The target is the endoribonuclease YoeB from Cyanobacteriota.

Target sequence: MPKGKKRKNKKQPPSSESNQPSSYSLAPVFHEQFKEDLRWWAANNQKIYDKVFDLIEDILDGDPFTGKGHPEPLKYMNYSGVWSRRIDQEHRIVYRVHNQKIHFLQGRYHY

Starting minibinder: QVEELLGSKEGKKAMRKMMRLYFDLEYMVFVFIKALKRRIEEKEESGESTEEAEAQLEIAKKKYENFDKAFGILLDEYGERLAAQ

Modelled complex:
């Protein structure tokens, strides 16, 4: 069996975060690892680089917990609100919705 | 009023284009810095002076740091203005 696929976990539904904020988007925070991953894509695969921005846009402009790339909650140490979006079968965007911001943590590999 | 524009469909689109431009430019600066570091290594191996290349590297590093800080400040301000609605 290859790397673990995670099903969407209904026990931590995004609706507890509210189906708000409907009238404005959350501001992004781009962490250093995410920037490094983007530089990797810029150097090695332009199509994936473009895809990552499509996903960033979907996360920021819509509901961060539903949409493109099979949004999936992650258990990540003691952090709540950590989610992923699939870039392809091997790579994911990992982000966290916290304190009215969306933290982009990683954009390469399967966490 | 600015907050309403920033939250609008047009304002969000502009912010997305600005984010894309930022990352495109950051990558170009990063490549330039790597090229300077490689040139310094080559000059060290050949016994040539590295002084000019090292000066250029310090300028590029400072510009990169300033660029990164400015973007972070811009994003923080964007978030504060959206939250003030």

Every structure and binding effect here is inferred by computation, not observed in an experiment.

## Variant 1

The short version for R20M, Y27W, F30Q and Y78L: likely much worse binding than the starting design, our first incumbent.

In that design, binder R20 lies against target Y49 and F53 and forms a salt bridge with D50. Binder Y27 covers target R39, A42 and A43, binder F30 also meets R39, and binder Y78 rests on target P28. The variant cannot be placed reliably on the target, so we cannot tell which change matters most.

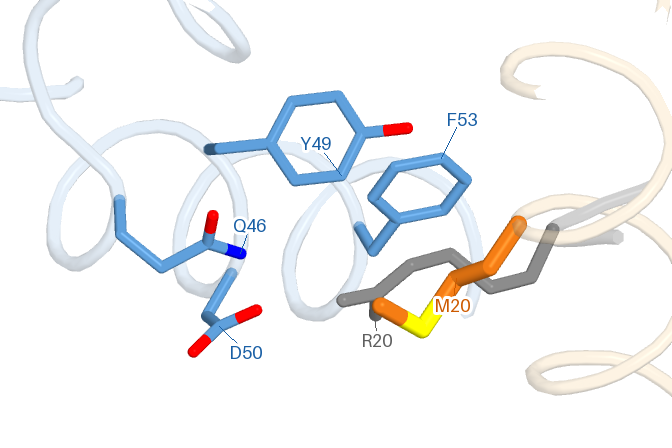
R20M near target Y49, D50 and F53, with the old side chain gray, the new one orange and target residues blue. In every panel, a dashed line is a polar contact in that particular model; the text counts only contacts that most of the models share.

## Variant 2

With R16L and Y78F, the binder's predicted hold on the target is far weaker.

Binder R16, on helix 1, lies along target E57 and L60 and pairs with D61. Leucine keeps the packing and adds target I56, but cannot form the salt bridge. On helix 2, removing the hydroxyl of Y78 coincides with losing target P28. The whole binder shifts: its K9 takes over the pairing with D61, while its F23 leaves target F30 and F53.

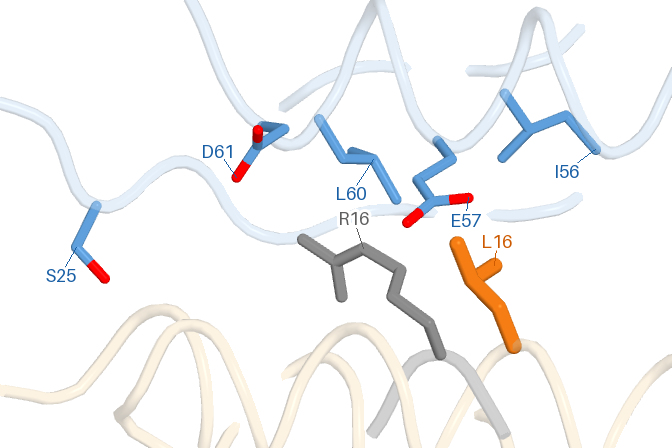
R16L beside target I56, E57, L60 and D61.

## Variant 3

Now, when it comes to R16L with F30Y, modelled binding stays about where it was, and we keep the incumbent.

Binder L16 again gives up target D61 while holding E57 and L60. The new tyrosine meets target R39 as phenylalanine does, and binder M19 gains target I56. So that salt bridge looks dispensable, and suspicion for the previous result shifts toward Y78F.

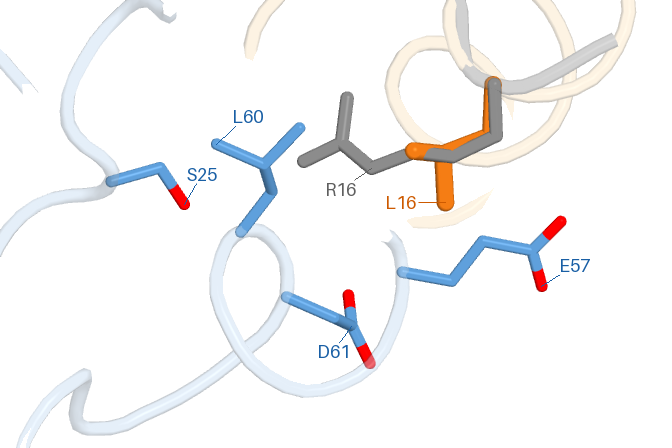
R16L among target S25, E57, L60 and D61.

## Variant 4

The binder with M19L and E26P is predicted to be a far weaker hit than the incumbent.

Binder M19 normally sits among the nonpolar target residues P28, F30 and L60, and binder E26 pairs with target R39. No dependable complex emerges for the variant. Proline is a plausible culprit, since it removes the charge and interrupts backbone hydrogen bonding in helix 1, but the leucine may contribute.

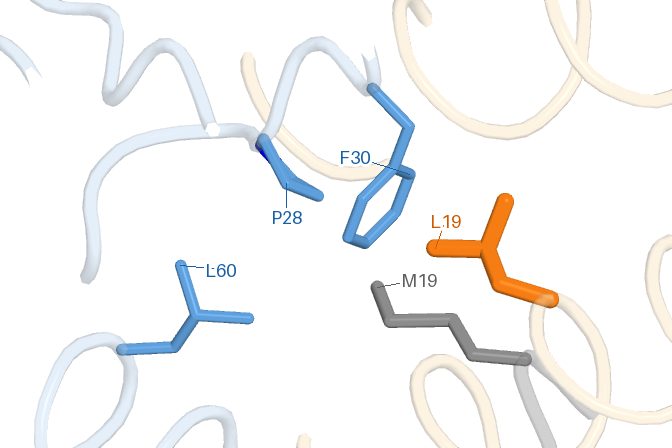
M19L, overlaid on the earlier pose, near target P28, F30 and L60.

## Variant 5

For R20M, E26Y, L75F and G79S, the short version is that we expect much worse binding.

The first two substitutions remove the charges that pair with target D50 and R39. The others add bulk to helix 2, where binder L75 fits against target P28 and F30, and binder G79 just grazes target A27. Lost charge pairing and crowding could both hurt, though the variant's placement is too uncertain to show either.

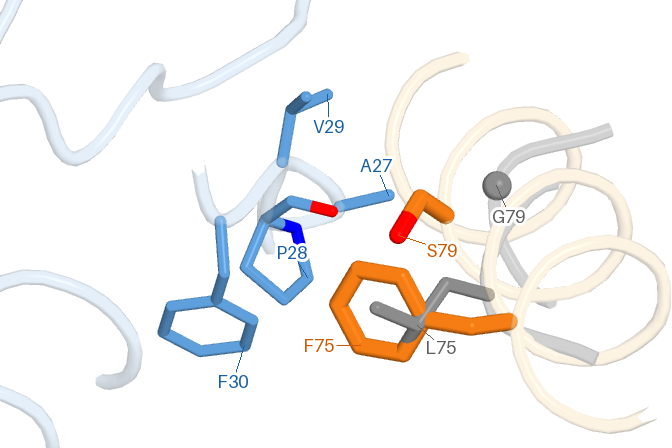
L75F and G79S, superimposed on the earlier pose, by target A27, P28, V29 and F30.

## Variant 6

In the variant with R20K, Y27R, F30W and G79N, the computed hold is much weaker.

Lysine keeps the charge facing target D50, with a shorter reach. Arginine at binder position 27 replaces a ring lying against target R39, potentially bringing like charges together. Binder positions 30 and 79 also grow, next to target R39 and A27 respectively. Without a trustworthy structure, repulsion and crowding remain guesses.

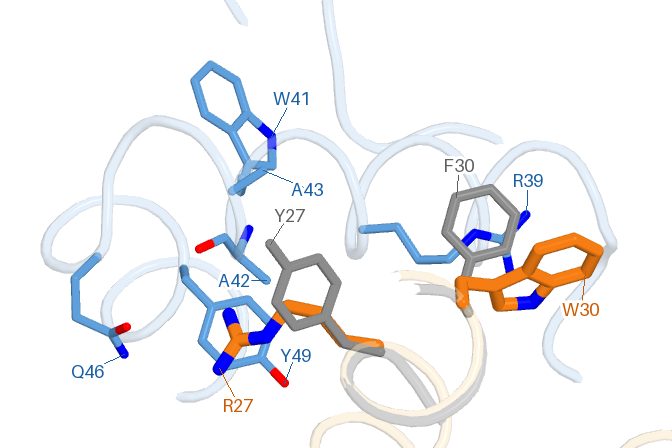
Y27R and F30W, laid onto the earlier pose, near target R39, A42 and A43.

## Variant 7

When it comes to M19W and E26W, predicted binding gets far worse.

Binder W19 keeps target F30 but trades P28 and L60 for K35. Binder W26 spreads across target R39, A42 and A43 in place of a salt bridge. The binder moves, gaining contacts such as a hydrogen bond from its Y22 to target R39, while its L75 loses target F30. The large rings seem to find room only by disturbing the original fit.

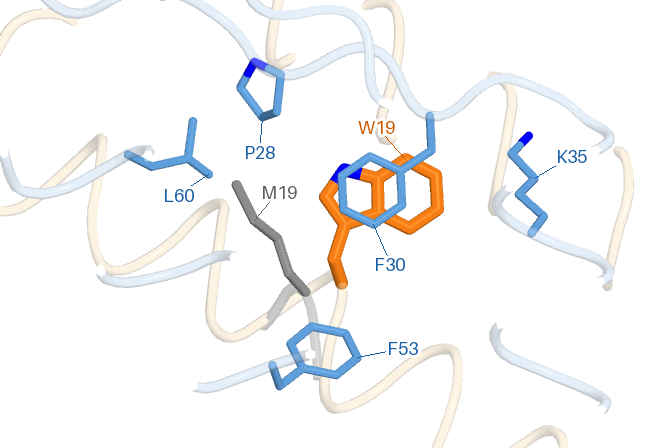
M19W with target P28, F30, K35, F53 and L60.

## Variant 8

With Y27M and Y64A, the binder is a weaker predicted hit than the incumbent.

The ring of binder Y27 spans target R39, A42 and A43, whereas methionine reaches only A42. On helix 2, alanine removes the glancing contact between binder Y64 and target R39. Both substitutions take aromatic surface away from that arginine, which may explain the decline.

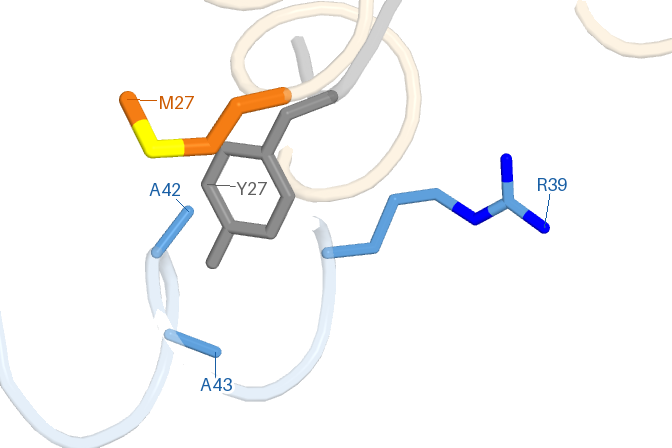
Y27M facing target R39, A42 and A43.

## Variant 9

The short version for Y22F and Y78K: binding is expected to be far worse.

Binder position 22 loses its faint contact with target K35, and lysine at 78 fails to replace the tyrosine's packing on target P28. Aromatic rings often sit well against proline, so Y78K is the likelier cause, although these modest contact changes don't fully explain so large a drop.

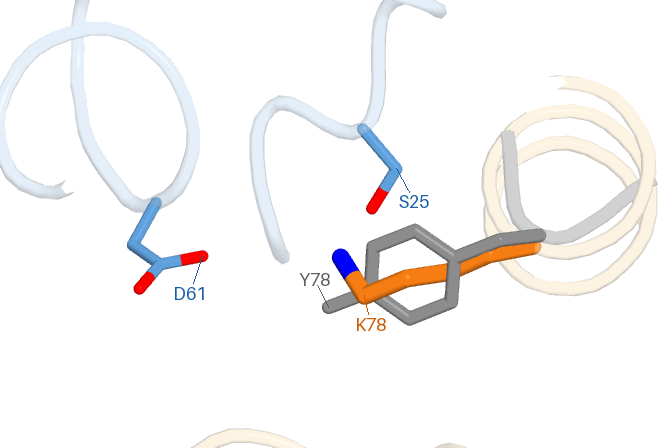
Y78K, with the old binder laid onto the new pose, and target S25 and D61.

## Variant 10

In the Y27F and D68S variant, the binder's modelled hold is weaker.

Phenylalanine preserves the packing on target R39, A42 and A43. Serine, however, only brushes target K35, where binder D68 makes a salt bridge. The bridge from binder E26 to target R39 also disappears. Lost charge pairing is the natural reading, though the missing tyrosine hydroxyl could play a part.

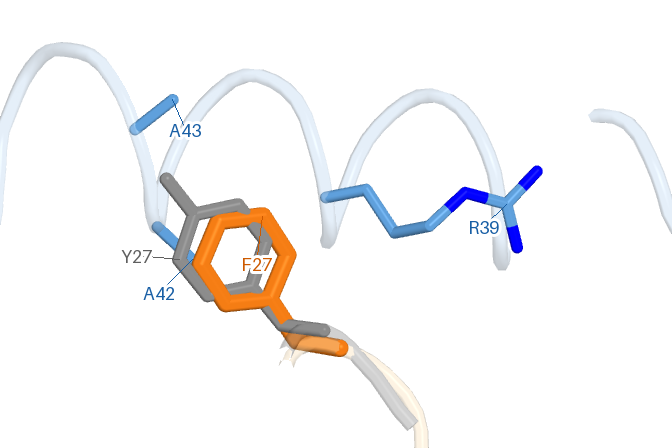
Y27F against target R39, A42 and A43.

## Variant 11

Now take Y22E, E26F, Y64F and D76N: computed binding gets much worse.

Binder Y22 and Y64 are marginal contacts in the incumbent, but E26 and D76 pair with target R39 and K101. Both of those acids become neutral, and the new acid at position 22 apparently does not compensate. We have no reliable arrangement from which to read new contacts.

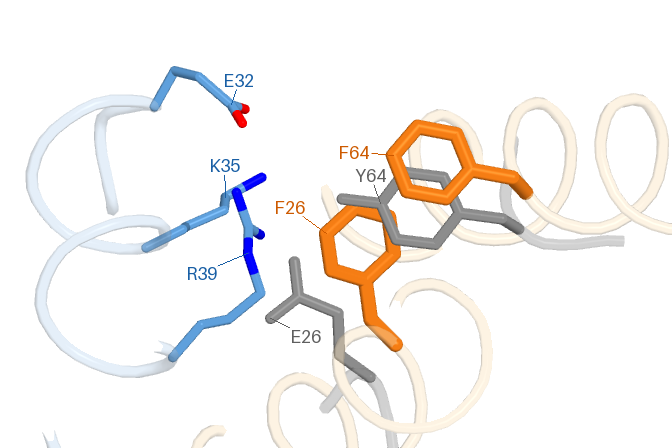
E26F and Y64F, overlaid on the earlier pose, near target E32, K35 and R39.

## Variant 12

The binder carrying F23W, L75W, L82W and Q85M is a far weaker hit in prediction.

Binder F23 nestles among target F30, K35, L38 and F53. Binder L75 meets target P28 and F30, binder L82 meets target S25, and the terminal Q85 has no regular partner. Tryptophan may simply be too large for these packed sites, but the variant settles into no convincing complex.

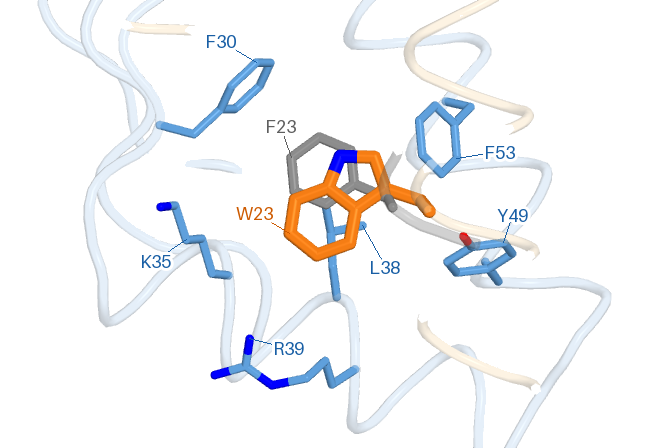
F23W amid target F30, K35, L38 and F53.

## Variant 13

In short, F23W with G79R likely means much worse binding.

Again the prediction cannot seat the binder with confidence. A second poor result with F23W suggests that the hollow around target L38 and F53 suits the smaller ring. Still, replacing binder G79 with a long arginine beside target A27 could be disruptive by itself.

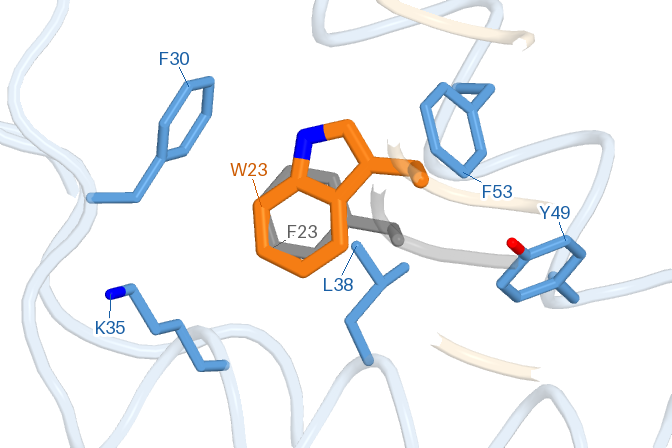
F23W with target F30, K35, L38, Y49 and F53.

## Variant 14

With M19L, Y27W, F30Y and Y78I, the predicted hold is far weaker.

The new rings at binder positions 27 and 30 keep their partners. But binder L19 retains only target F30, losing P28 and L60, and binder I78 also loses P28. Replacing Y78 with leucine, phenylalanine, lysine or isoleucine has now accompanied a large drop each time. That points to the tyrosine, although it never changes alone.

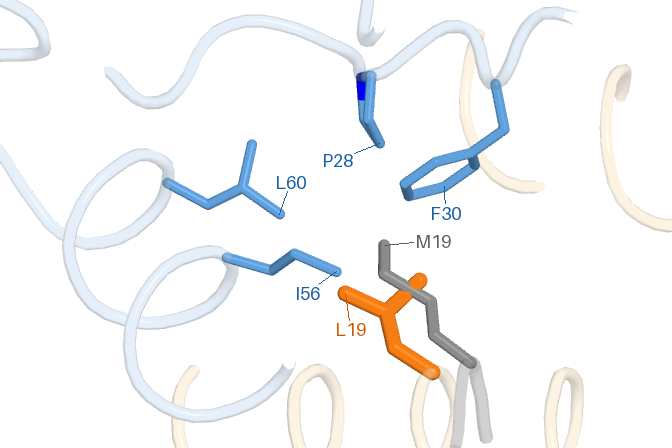
M19L near target P28, F30, I56 and L60.

## Variant 15

When it comes to R16L, K61E, Y64W and G72E, predicted binding gets better. All four substitutions carry forward into a new incumbent.

Binder E72 forms a salt bridge with target K35, where glycine offers no lasting contact. Binder L16 lies on target E57 and L60, while binder K12 and M19 pick up target D61 and I56 respectively. Binder W64 only skims target R39, and binder E61 has no steady partner. The added charge pair is an attractive explanation, but nothing isolates it.

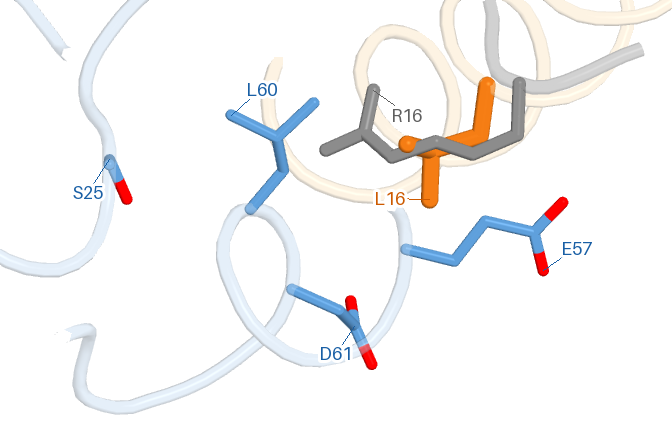
R16L alongside target S25, E57, L60 and D61.

## Variant 16

Add M19I and E26D, and the binder is a stronger predicted hit than the new incumbent. We keep both.

The shorter aspartate still pairs with target R39. Isoleucine holds target F30 but lets go of I56 and L60. Nearby, binder F23 gains target F34, and binder Y22 now packs against and hydrogen-bonds to target K35, which loses its bridge to binder E72. The benefit may therefore come from neighbors settling into a better fit. Leucine at 19 also holds only target F30 in variant 14, among different substitutions, so that contact alone can't explain the gain.

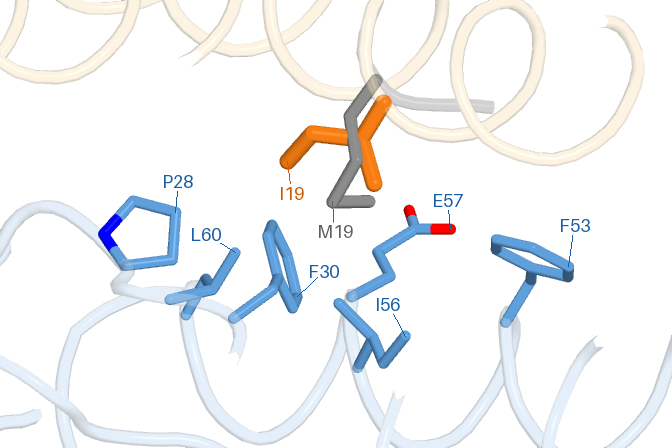
M19I near target P28, F30, I56 and L60.

## Variant 17

The short version for F32Y and K37E: likely no real change in binding, so the incumbent stays.

Both positions are on binder helix 1, and neither engages the target consistently before or after. Binder L82 loses its contact with target A27, at no evident cost.

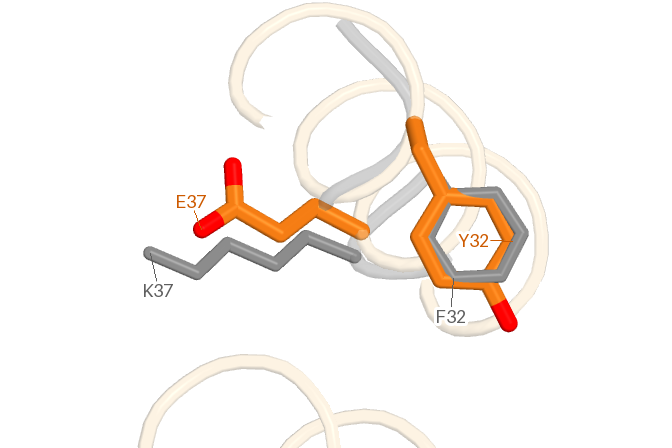
F32Y and K37E, with no target residue close enough to draw.

## What the predictions favor

The best design is variant 16, which carries R16L, M19I, E26D, K61E, Y64W and G72E. It is predicted to bind far better than the start, in a confidently modelled complex.

Final sequence: QVEELLGSKEGKKAMLKMIRLYFDLDYMVFVFIKALKRRIEEKEESGESTEEAEAQLEIAEKKWENFDKAFEILLDEYGERLAAQ

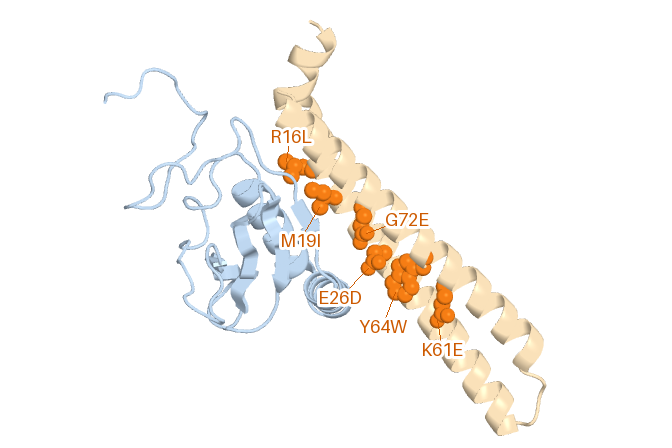
The final complex, with the target pale blue, the binder pale orange and side chains that differ from the start as orange spheres.

So what does this target want? Since substitutions always come in groups, each preference is an inference. The predictions favor a closely fitted nonpolar center: binder F23 among target F30, F34, K35, L38 and F53, with binder I19, F71 and L75 also gathered around target F30. They favor aromatic rings at binder positions 27, 30 and 64 around target R39, and tyrosines at 22 and 78, which finish against target K35 and A27.

Around that center, they favor complementary charges. Binder D26, D68 and D76 pair with target R39, K35 and K101, and binder K12 and R20 with target D61 and D50. Binder D24 hydrogen-bonds to target Y49, while position 16 can do without a charge.

On the binder, the predictions argue against tryptophan at 19 or 23, larger residues at 75 or 79, proline within helix 1, replacing Y27 or Y78, and removing the charge at 20, 26, 68 or 76.